Engineer: The target is a reverse transcriptase/retrotransposon-derived RNase H-like domain-containing protein from Araneoidea.

Target sequence: MYSFCVCKSSEQLKWNENAEQAFIAAKNAIAEATLLRHPIPGAQLSLWVDASDVAIGGTLSQLSQGKWEPIAFFSMKLNKSQQKWSTYDRELFSIYSAIRKFKHMLEGREFQIYTDQKSLIYAFKQNPDKCSPRQLRHLDFISQYSTDIRHVQGSQNIVADAPSRIEVDSITKF

Starting minibinder: QEIEMMIIRNGKTVLIVDLRNRVIRYGDMEFKIPPNFSPEQSKKAGVALLYYFKGNRKKAFEIAAEIQ

Structure prediction before any mutation:
């Protein structure tokens, strides 16, 4: 399994030539993190996460002309221990992991987090004594970026019930 | 023979994986293919994006997580 990540350039520019090489490396890392579109400076951001029994992922989106436009995509397989976690814990982990992946784009920015796990809306209002150590560690990290978690309805999946109906035609060089 | 383009379809929905220009196109959207992706990895990314835009984010992320 291969996860995309973006490398950040040094926060303090030590010298101009090293800064240029770090910028080039960050540009390449953005391409490897499946940067789908160029960010619009100042655009409102949102993070959309989901988890299945075997994988987690997230999409970083920007608001453009009234619509959420995806700009970066993250996914990761769950190991066998993580697959045994509750739905709540897997979805919380998806938020944690997506923020870690996209943190260079999220630092200093306000953004909302969208999830189909309704109970996560109350994650920052729960008594800490009732949270596991793992939950507290994830929530503490997430809170450094955003506590604005919103619910969206889980999608009704018309396509997933017929995945064999996906057809791929290849075109070769003449 | 080198594959230059793949057309991924589900019903009326069409997504194009353009290996020559290294982009995936869906409607008026264009997504950059990472420079290290093979044609098979690019195909999986296209299928994952098709699932994503059809509303099945869980399946999309499962397929995307299989990209090596």
């Amino acid at each position: 399994m291969y996860s995309f990540c973006v490398c950040k350039s040094s926060e303090q520019l030590k010298w101009n030539e090293n800064a240029e090489q770090a910028f080039i490396a960050a540009k390449n890392a953005i391409a490897e993190a499946t940067l789908l579109r160029h960010p619009i400076p100042g655009a409102q951001l949102s993070l959309w996460v989901d988890a299945s029994d075997v994988a987690i992922g997230g999409t970083l989106s920007q608001l453009s002309q009234g619509k959420w436009e995806p700009i970066a995509f993250f996914s990761m397989k769950l190991n066998k221990s993580q697959q045994k976690w509750s739905t709540y814990d897997r979805e919380l982990f998806s938020i944690y992991s997506a923020i870690r992946k996209f943190k260079h784009m999220l630092e200093g920015r306000e953004f909302q987090i969208y999830t189909d796990q309704k109970s996560l809306i109350y994650a920052f209002k729960q008594n800490p004594d009732k949270c596991s150590p793992r939950q507290l560690r994830h929530l503490d990290f997430i809170s450094q970026y955003s506590t604005d978690i919103r619910h969206v309805q889980g999608s009704q999946n018309i396509v997933a019930d017929a995945p064999s109906r996906i057809e791929v035609d290849s075109i070769t060089k003449f | 023979q080198e594959i230059e383009m793949m057309i991924i379809r589900n019903g009326k929905t069409v997504l194009i994986v353009d290996l020559r220009n290294r982009v995936i196109r869906y409607g008026d959207m264009e997504f950059k293919i990472p420079p290290n992706f093979s044609p098979e990895q690019s195909k999986k990314a296209g299928v994952a994006l098709l699932y994503y835009f059809k509303g099945n984010r869980k399946k999309a992320f499962e397929i995307a997580a299989e990209i090596q």

Analyst: Structures and outcomes alike are computed rather than measured, with each edit's effect inferred from the predicted interface.

Engineer: What does Q1→Y/F61→S do to the binder?

Analyst: Predicted affinity falls sharply, and no reliable pose emerges. Q1 rested on target T172, while F61, in the binder's second helix, covered target D50, I56, G57, G58 and S75. Glycines leave room for a ring that serine probably cannot replace, though either edit could contribute.

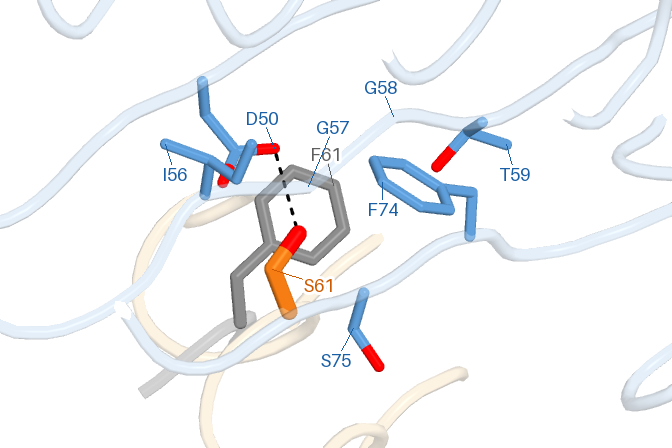
F61→S beside target D50, G57, G58 and S75, with the old side chain gray, the new one orange and target residues blue. Each close-up shows one of several predicted models, with close polar atoms joined by dashes; the text counts only contacts that most of the models share.

Engineer: And F53→Y/N56→P?

Analyst: It ranks far worse than the template, still the starting design. Y53 keeps the contact with target P70, and loop residue P56 settles against target N157. The pose shifts, and binder R57, F61 and E62 each lose a contact. Proline may constrain the approach to the second helix.

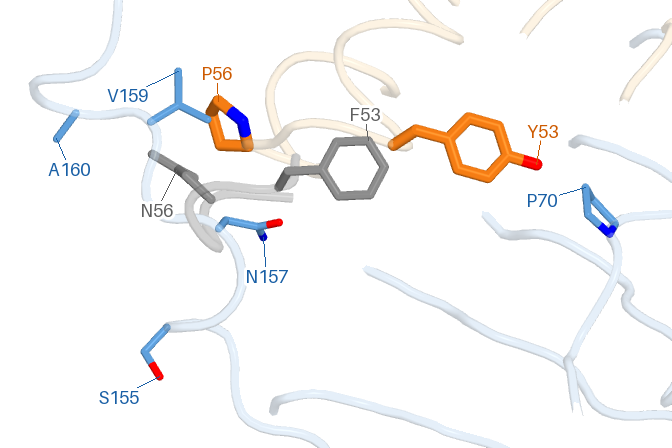
N56→P/F53→Y with target P70, S155 and N157.

Engineer: How about I7→W/V47→L?

Analyst: That is a much poorer predicted binder. I7, in the first strand, made a backbone hydrogen bond with target D169 and packed on target I171. W7 only grazes target V168, and L47, in the first helix, loses a faint touch on target I166. Added bulk may disturb the strand pairing, since binder E4 also loses its backbone bond.

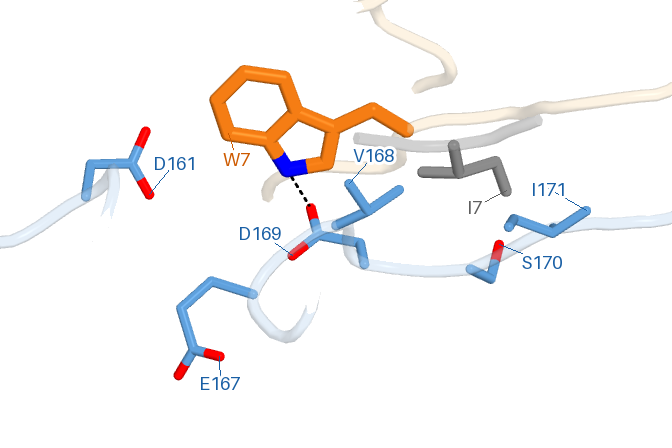
I7→W near target V168, D169 and I171.

Engineer: What comes of E4→W/A64→L?

Analyst: Predicted affinity rises, and this becomes the template. W4 keeps the backbone bond to target I171 and packs on target T172 as well as K173. L64, in the second helix, only brushes target F73 and S75. Broader nonpolar contact may help, but the pose shifts and the edits cannot be separated.

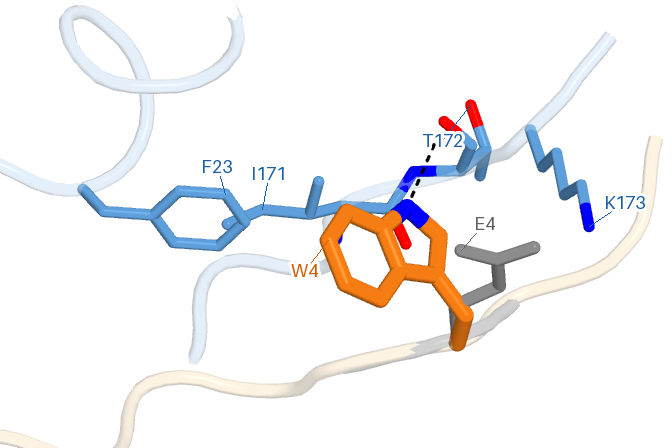
E4→W by target I171, T172 and K173, with the old binder laid onto the new pose.

Engineer: Where does R25→Y/I33→Y land?

Analyst: It is inferior by the score. Neither strand position holds a steady target contact before or after, and binder M6 even gains one with target V168. The contacts do not explain the decline.

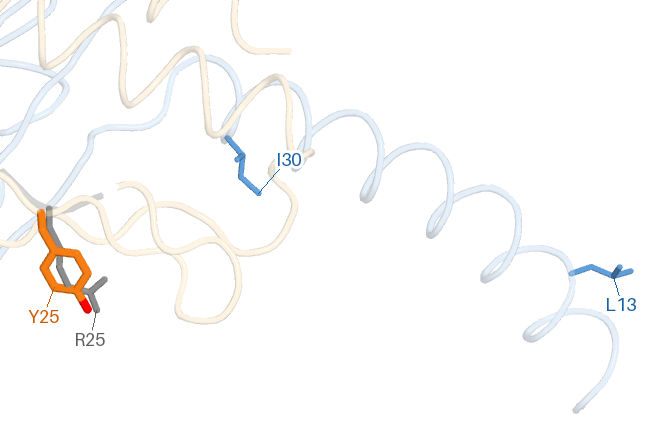
R25→Y with target L13 and I30.

Engineer: What about D28→E/E30→A?

Analyst: The pair ranks worse. Loop residue D28 sat near the like charge of target E69, whereas E28 forms a salt bridge with target R37. A30 packs on target L36, which E30 only skimmed. Both look favorable locally, but the pose shifts, and the cause of the loss is unclear.

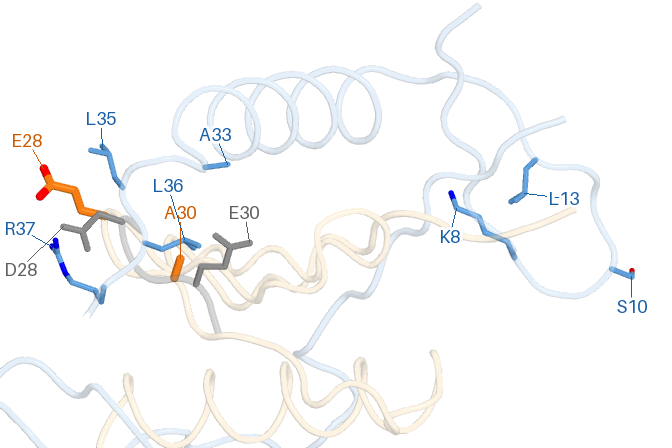
E30→A/D28→E near target L35, L36 and R37.

Engineer: And N10→Q/L64→A?

Analyst: Predicted affinity drops. N10, in the first strand, hydrogen-bonded to the backbone of target R165, while the longer Q10 packs on target S164 and I166 instead. A64 gives up a light touch on target F73. The shorter amide may suit that hydrogen bond, though undoing L64 could also matter.

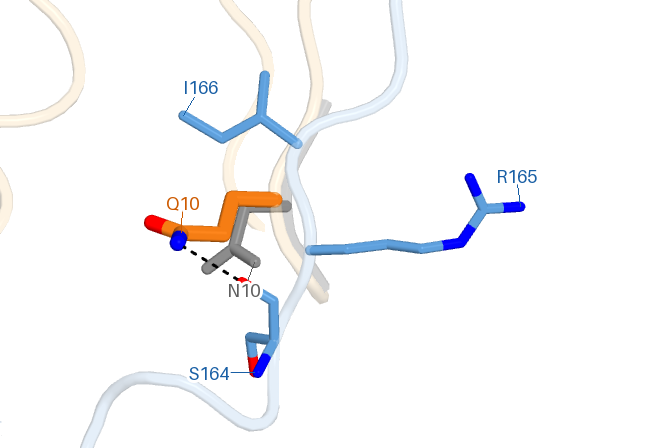
N10→Q beside target S164, R165 and I166, with the old binder laid onto the new pose.

Engineer: How does W4→F/P34→I fare?

Analyst: It is a better predicted binder, and both edits enter the template. F4 keeps tryptophan's contacts and adds packing on target I171. Loop residue P34 had no stable contact, but I34 makes a backbone bond with target T34 and packs on target T34 and L36. Binder M29, I33 and P35 gain contacts too. Replacing proline frees a backbone NH, which plausibly extends the fourth strand's pairing, although F4 may share the credit.

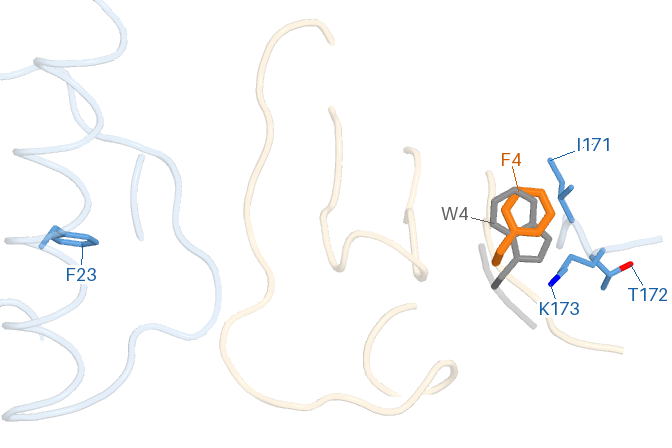
W4→F with target I171, T172 and K173.

Engineer: What happens with F31→Y/K58→E?

Analyst: Predicted affinity falls steeply. K58, in the second helix, formed salt bridges with target D50 and D116, and E58 puts a negative charge near the latter, probably causing repulsion. In the fourth strand, Y31 hydrogen-bonds to the backbone of target P70 but loses phenylalanine's packing on target R37. The pose shifts, and binder K32 loses its backbone bond to target L36.

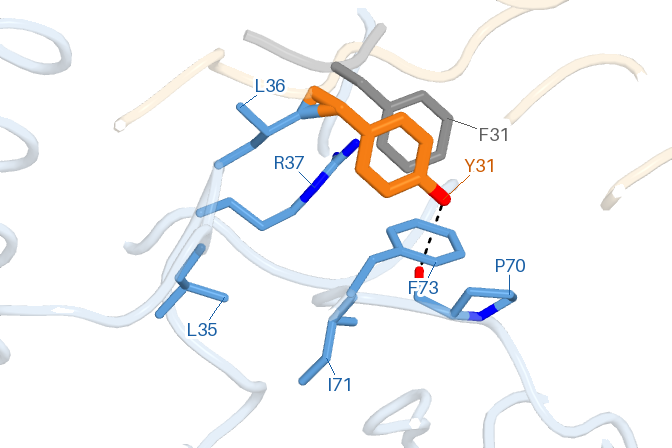
F31→Y among target R37, P70, I71 and F73.

Engineer: And M29→L/F61→L?

Analyst: It ranks far worse. L29, in the fourth strand, trades target R37 and P70 for E69. L61 still reaches target D50 and G57 but no longer G58 or S75, suggesting that leucine covers this patch less well than a flat ring. Binder Y52 also loses its hydrogen bond to target T59.

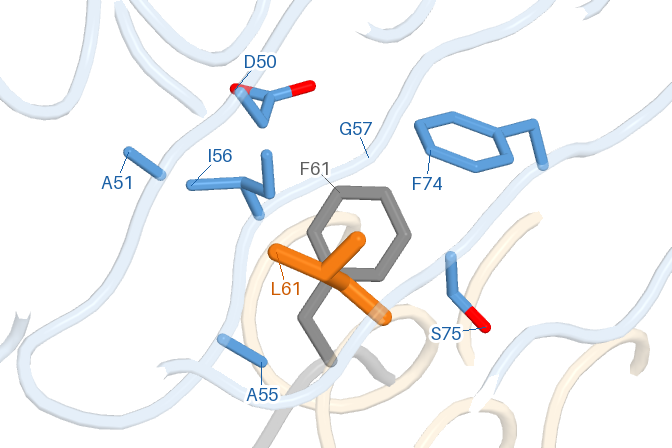
F61→L by target D50, G57 and S75.

Engineer: What does F61→W/L64→A give?

Analyst: The result is far inferior by the score. W61 adds a hydrogen bond to target D50 and packing on target I56 and F73, while A64 only grazes target S75. However, binder I34 and P35 lose their links to target T34, and binder K58 stops packing on target D50. The larger ring may unsettle the fit, with the smaller residue at 64 possibly contributing.

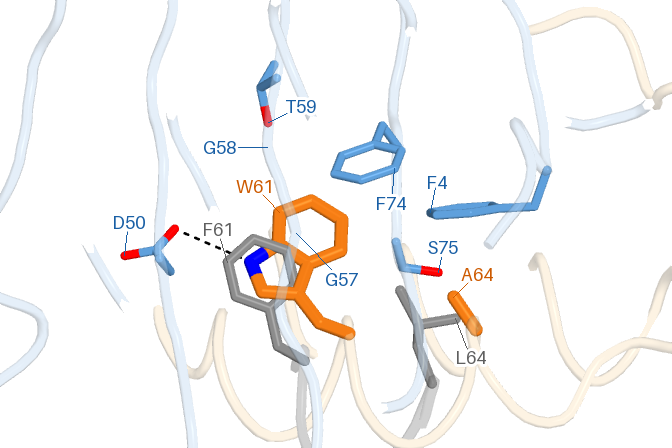
F61→W/L64→A with target D50, G57, G58 and S75.

Engineer: How about N10→K/L50→F?

Analyst: This is a far poorer predicted binder. N10's bond to target R165 disappears, as does the packing of L50, in the first helix, on target I166. Neither replacement finds a steady partner, and the pose shifts. Both longer residues tried at 10 lose that bond, so asparagine's reach may matter.

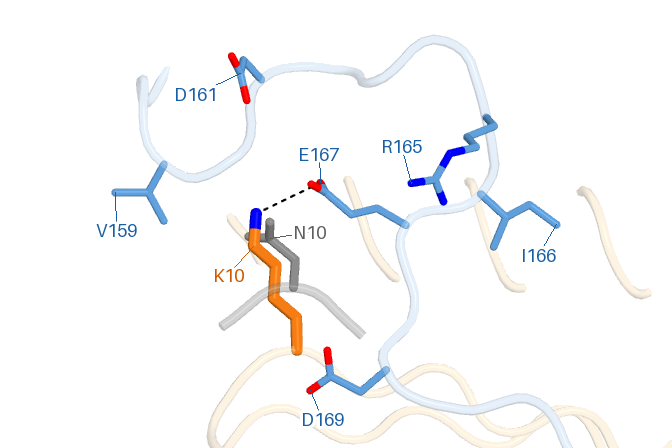
N10→K near target R165, I166 and E167.

Engineer: And K32→Y/K58→S?

Analyst: Predicted affinity drops a long way. Y32 exchanges the backbone bond to target L36 for a hydrogen bond and packing with target H38, and binder I34 loses its backbone bond too. S58 is too short and uncharged to bridge target D50 and D116. As with E58, losing the positive charge is a likely cost.

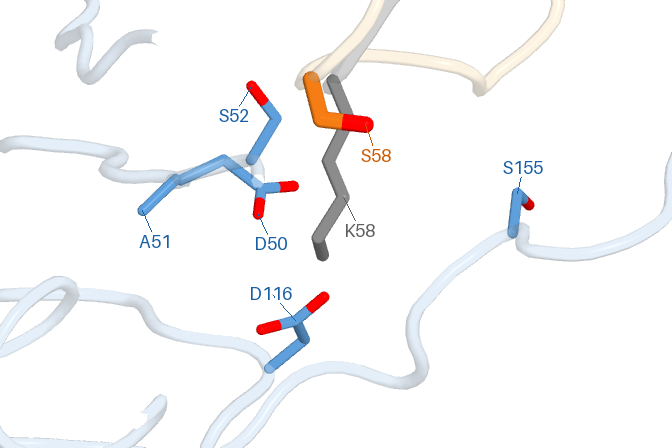
K58→S with target D50, S52 and D116.

Engineer: What is the effect of E30→R/P35→L?

Analyst: It ranks worse. R30 packs on target L36, but L35 loses proline's contact with target T34. The pose shifts, and binder M29 and F31 leave target R37. Proline may help shape the loop here, or arginine may sit poorly near the positive target R37.

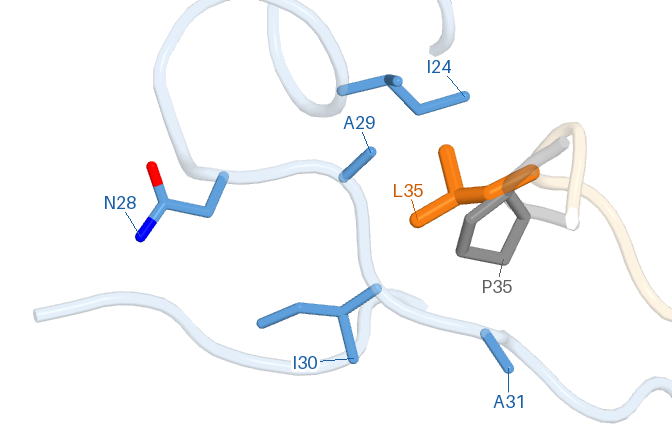
P35→L near target N28, I30 and A31, with the old binder laid onto the new pose.

Engineer: What about F4→I/F61→Q?

Analyst: Predicted affinity plunges, leaving no dependable pose. One ring lay along target I171 to K173, and the other covered target G57 and G58. Every replacement of F61 has accompanied a large decline, which points toward that position, though always alongside a second edit.

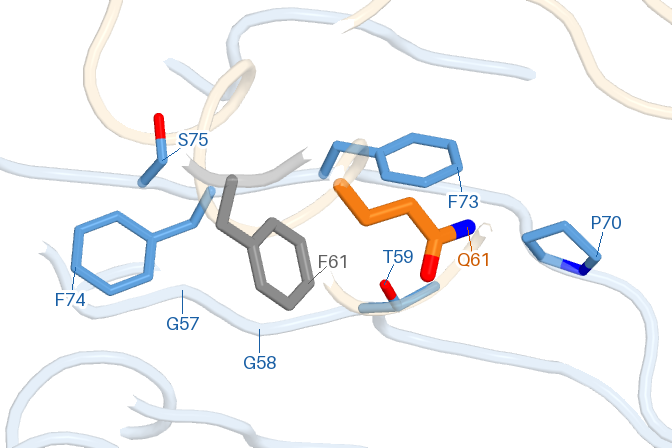
F61→Q by target G57, G58 and S75, with the variant laid onto the earlier design's pose.

Engineer: And I7→R/E30→R?

Analyst: It is much inferior by the score. R7 keeps the backbone bond to target D169 and adds a salt bridge there, but stops packing on target I171, as W7 did. R30 again packs on target L36, while binder I34 and P35 lose links to target T34. The salt bridge seems not to compensate for the lost packing, though R30 may also hurt.

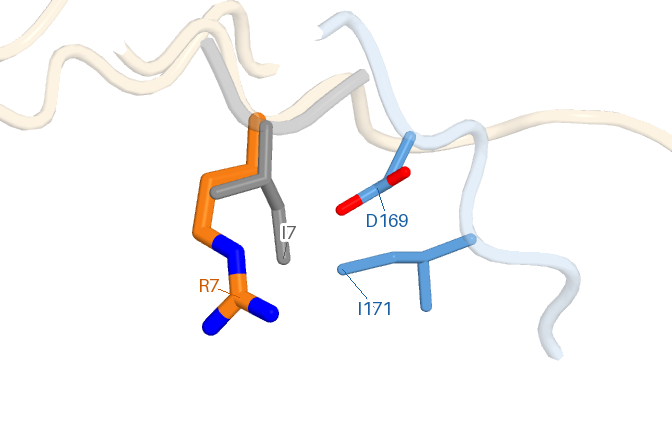
I7→R beside target D169 and I171.

Engineer: How does I3→F/M6→N compare?

Analyst: It is a poorer predicted binder. F3, just before the first strand, keeps target T172 but loses S170. N6 gains a backbone bond to target D169, binder I8 gains one to target E167, and binder M5 loses its bond to target I171. That suggests the strand slips into a less favorable alignment.

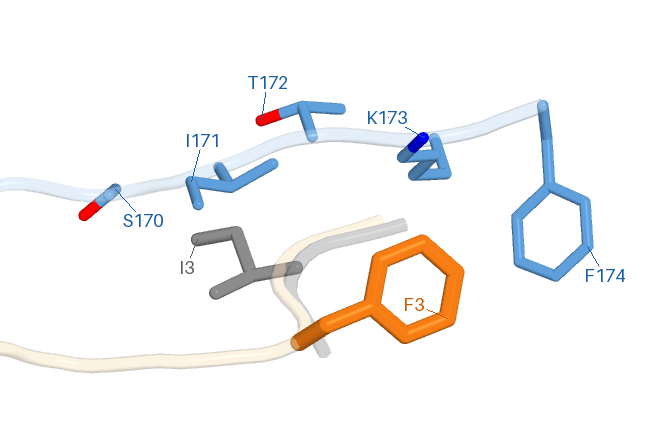
I3→F with target S170, I171 and T172.

Engineer: And E2→R/Y52→F?

Analyst: Predicted affinity falls. R2 retains the backbone bond to target K173, though it brings a positive charge toward that lysine. F52, in the first helix, still packs on target T59, P70 and F73 but lacks the hydroxyl that bonded to target T59, a plausible cost.

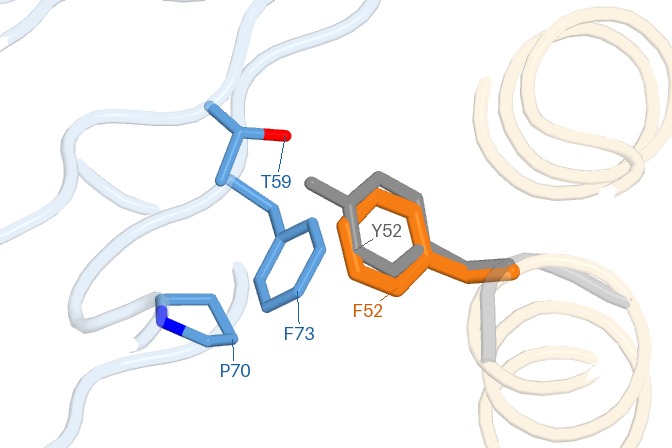
Y52→F among target T59, P70 and F73.

Engineer: Which design comes out best overall?

Analyst: The template from round eight, carrying E4→F/P34→I/A64→L relative to the start. It ranks better than the starting design, and its interface is confidently predicted.

Final sequence: QEIFMMIIRNGKTVLIVDLRNRVIRYGDMEFKIIPNFSPEQSKKAGVALLYYFKGNRKKAFEILAEIQ

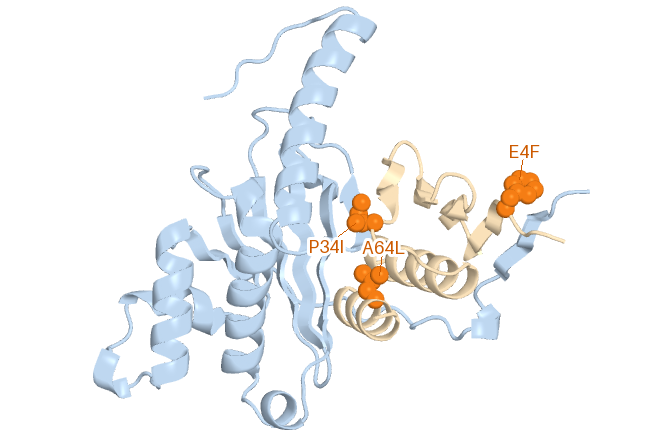
The whole final complex, with the target pale blue, the binder pale orange and side chains that differ from the start as orange spheres.

Engineer: What does this target want from a binder?

Analyst: Because the edits came in pairs, individual preferences are inferences. The predictions favor backbone pairing along two target stretches. Along target R165 to K173, the binder does best with aromatic F4, nonpolar I7 against target I171, and the short amide of N10. Along target T34 to L36, it does best with binder K32 and I34 making backbone bonds, followed by P35, while binder M29 and F31 pack on target R37 and P70.

On the binder's helices, the predictions favor F61 over target G57 and G58, positive K58 between target D50 and D116, Y52's hydroxyl at target T59, and L50 against target I166. They disfavor resizing residue 61, removing or reversing the charge at 58, and gaining a local contact at the expense of either strand pairing.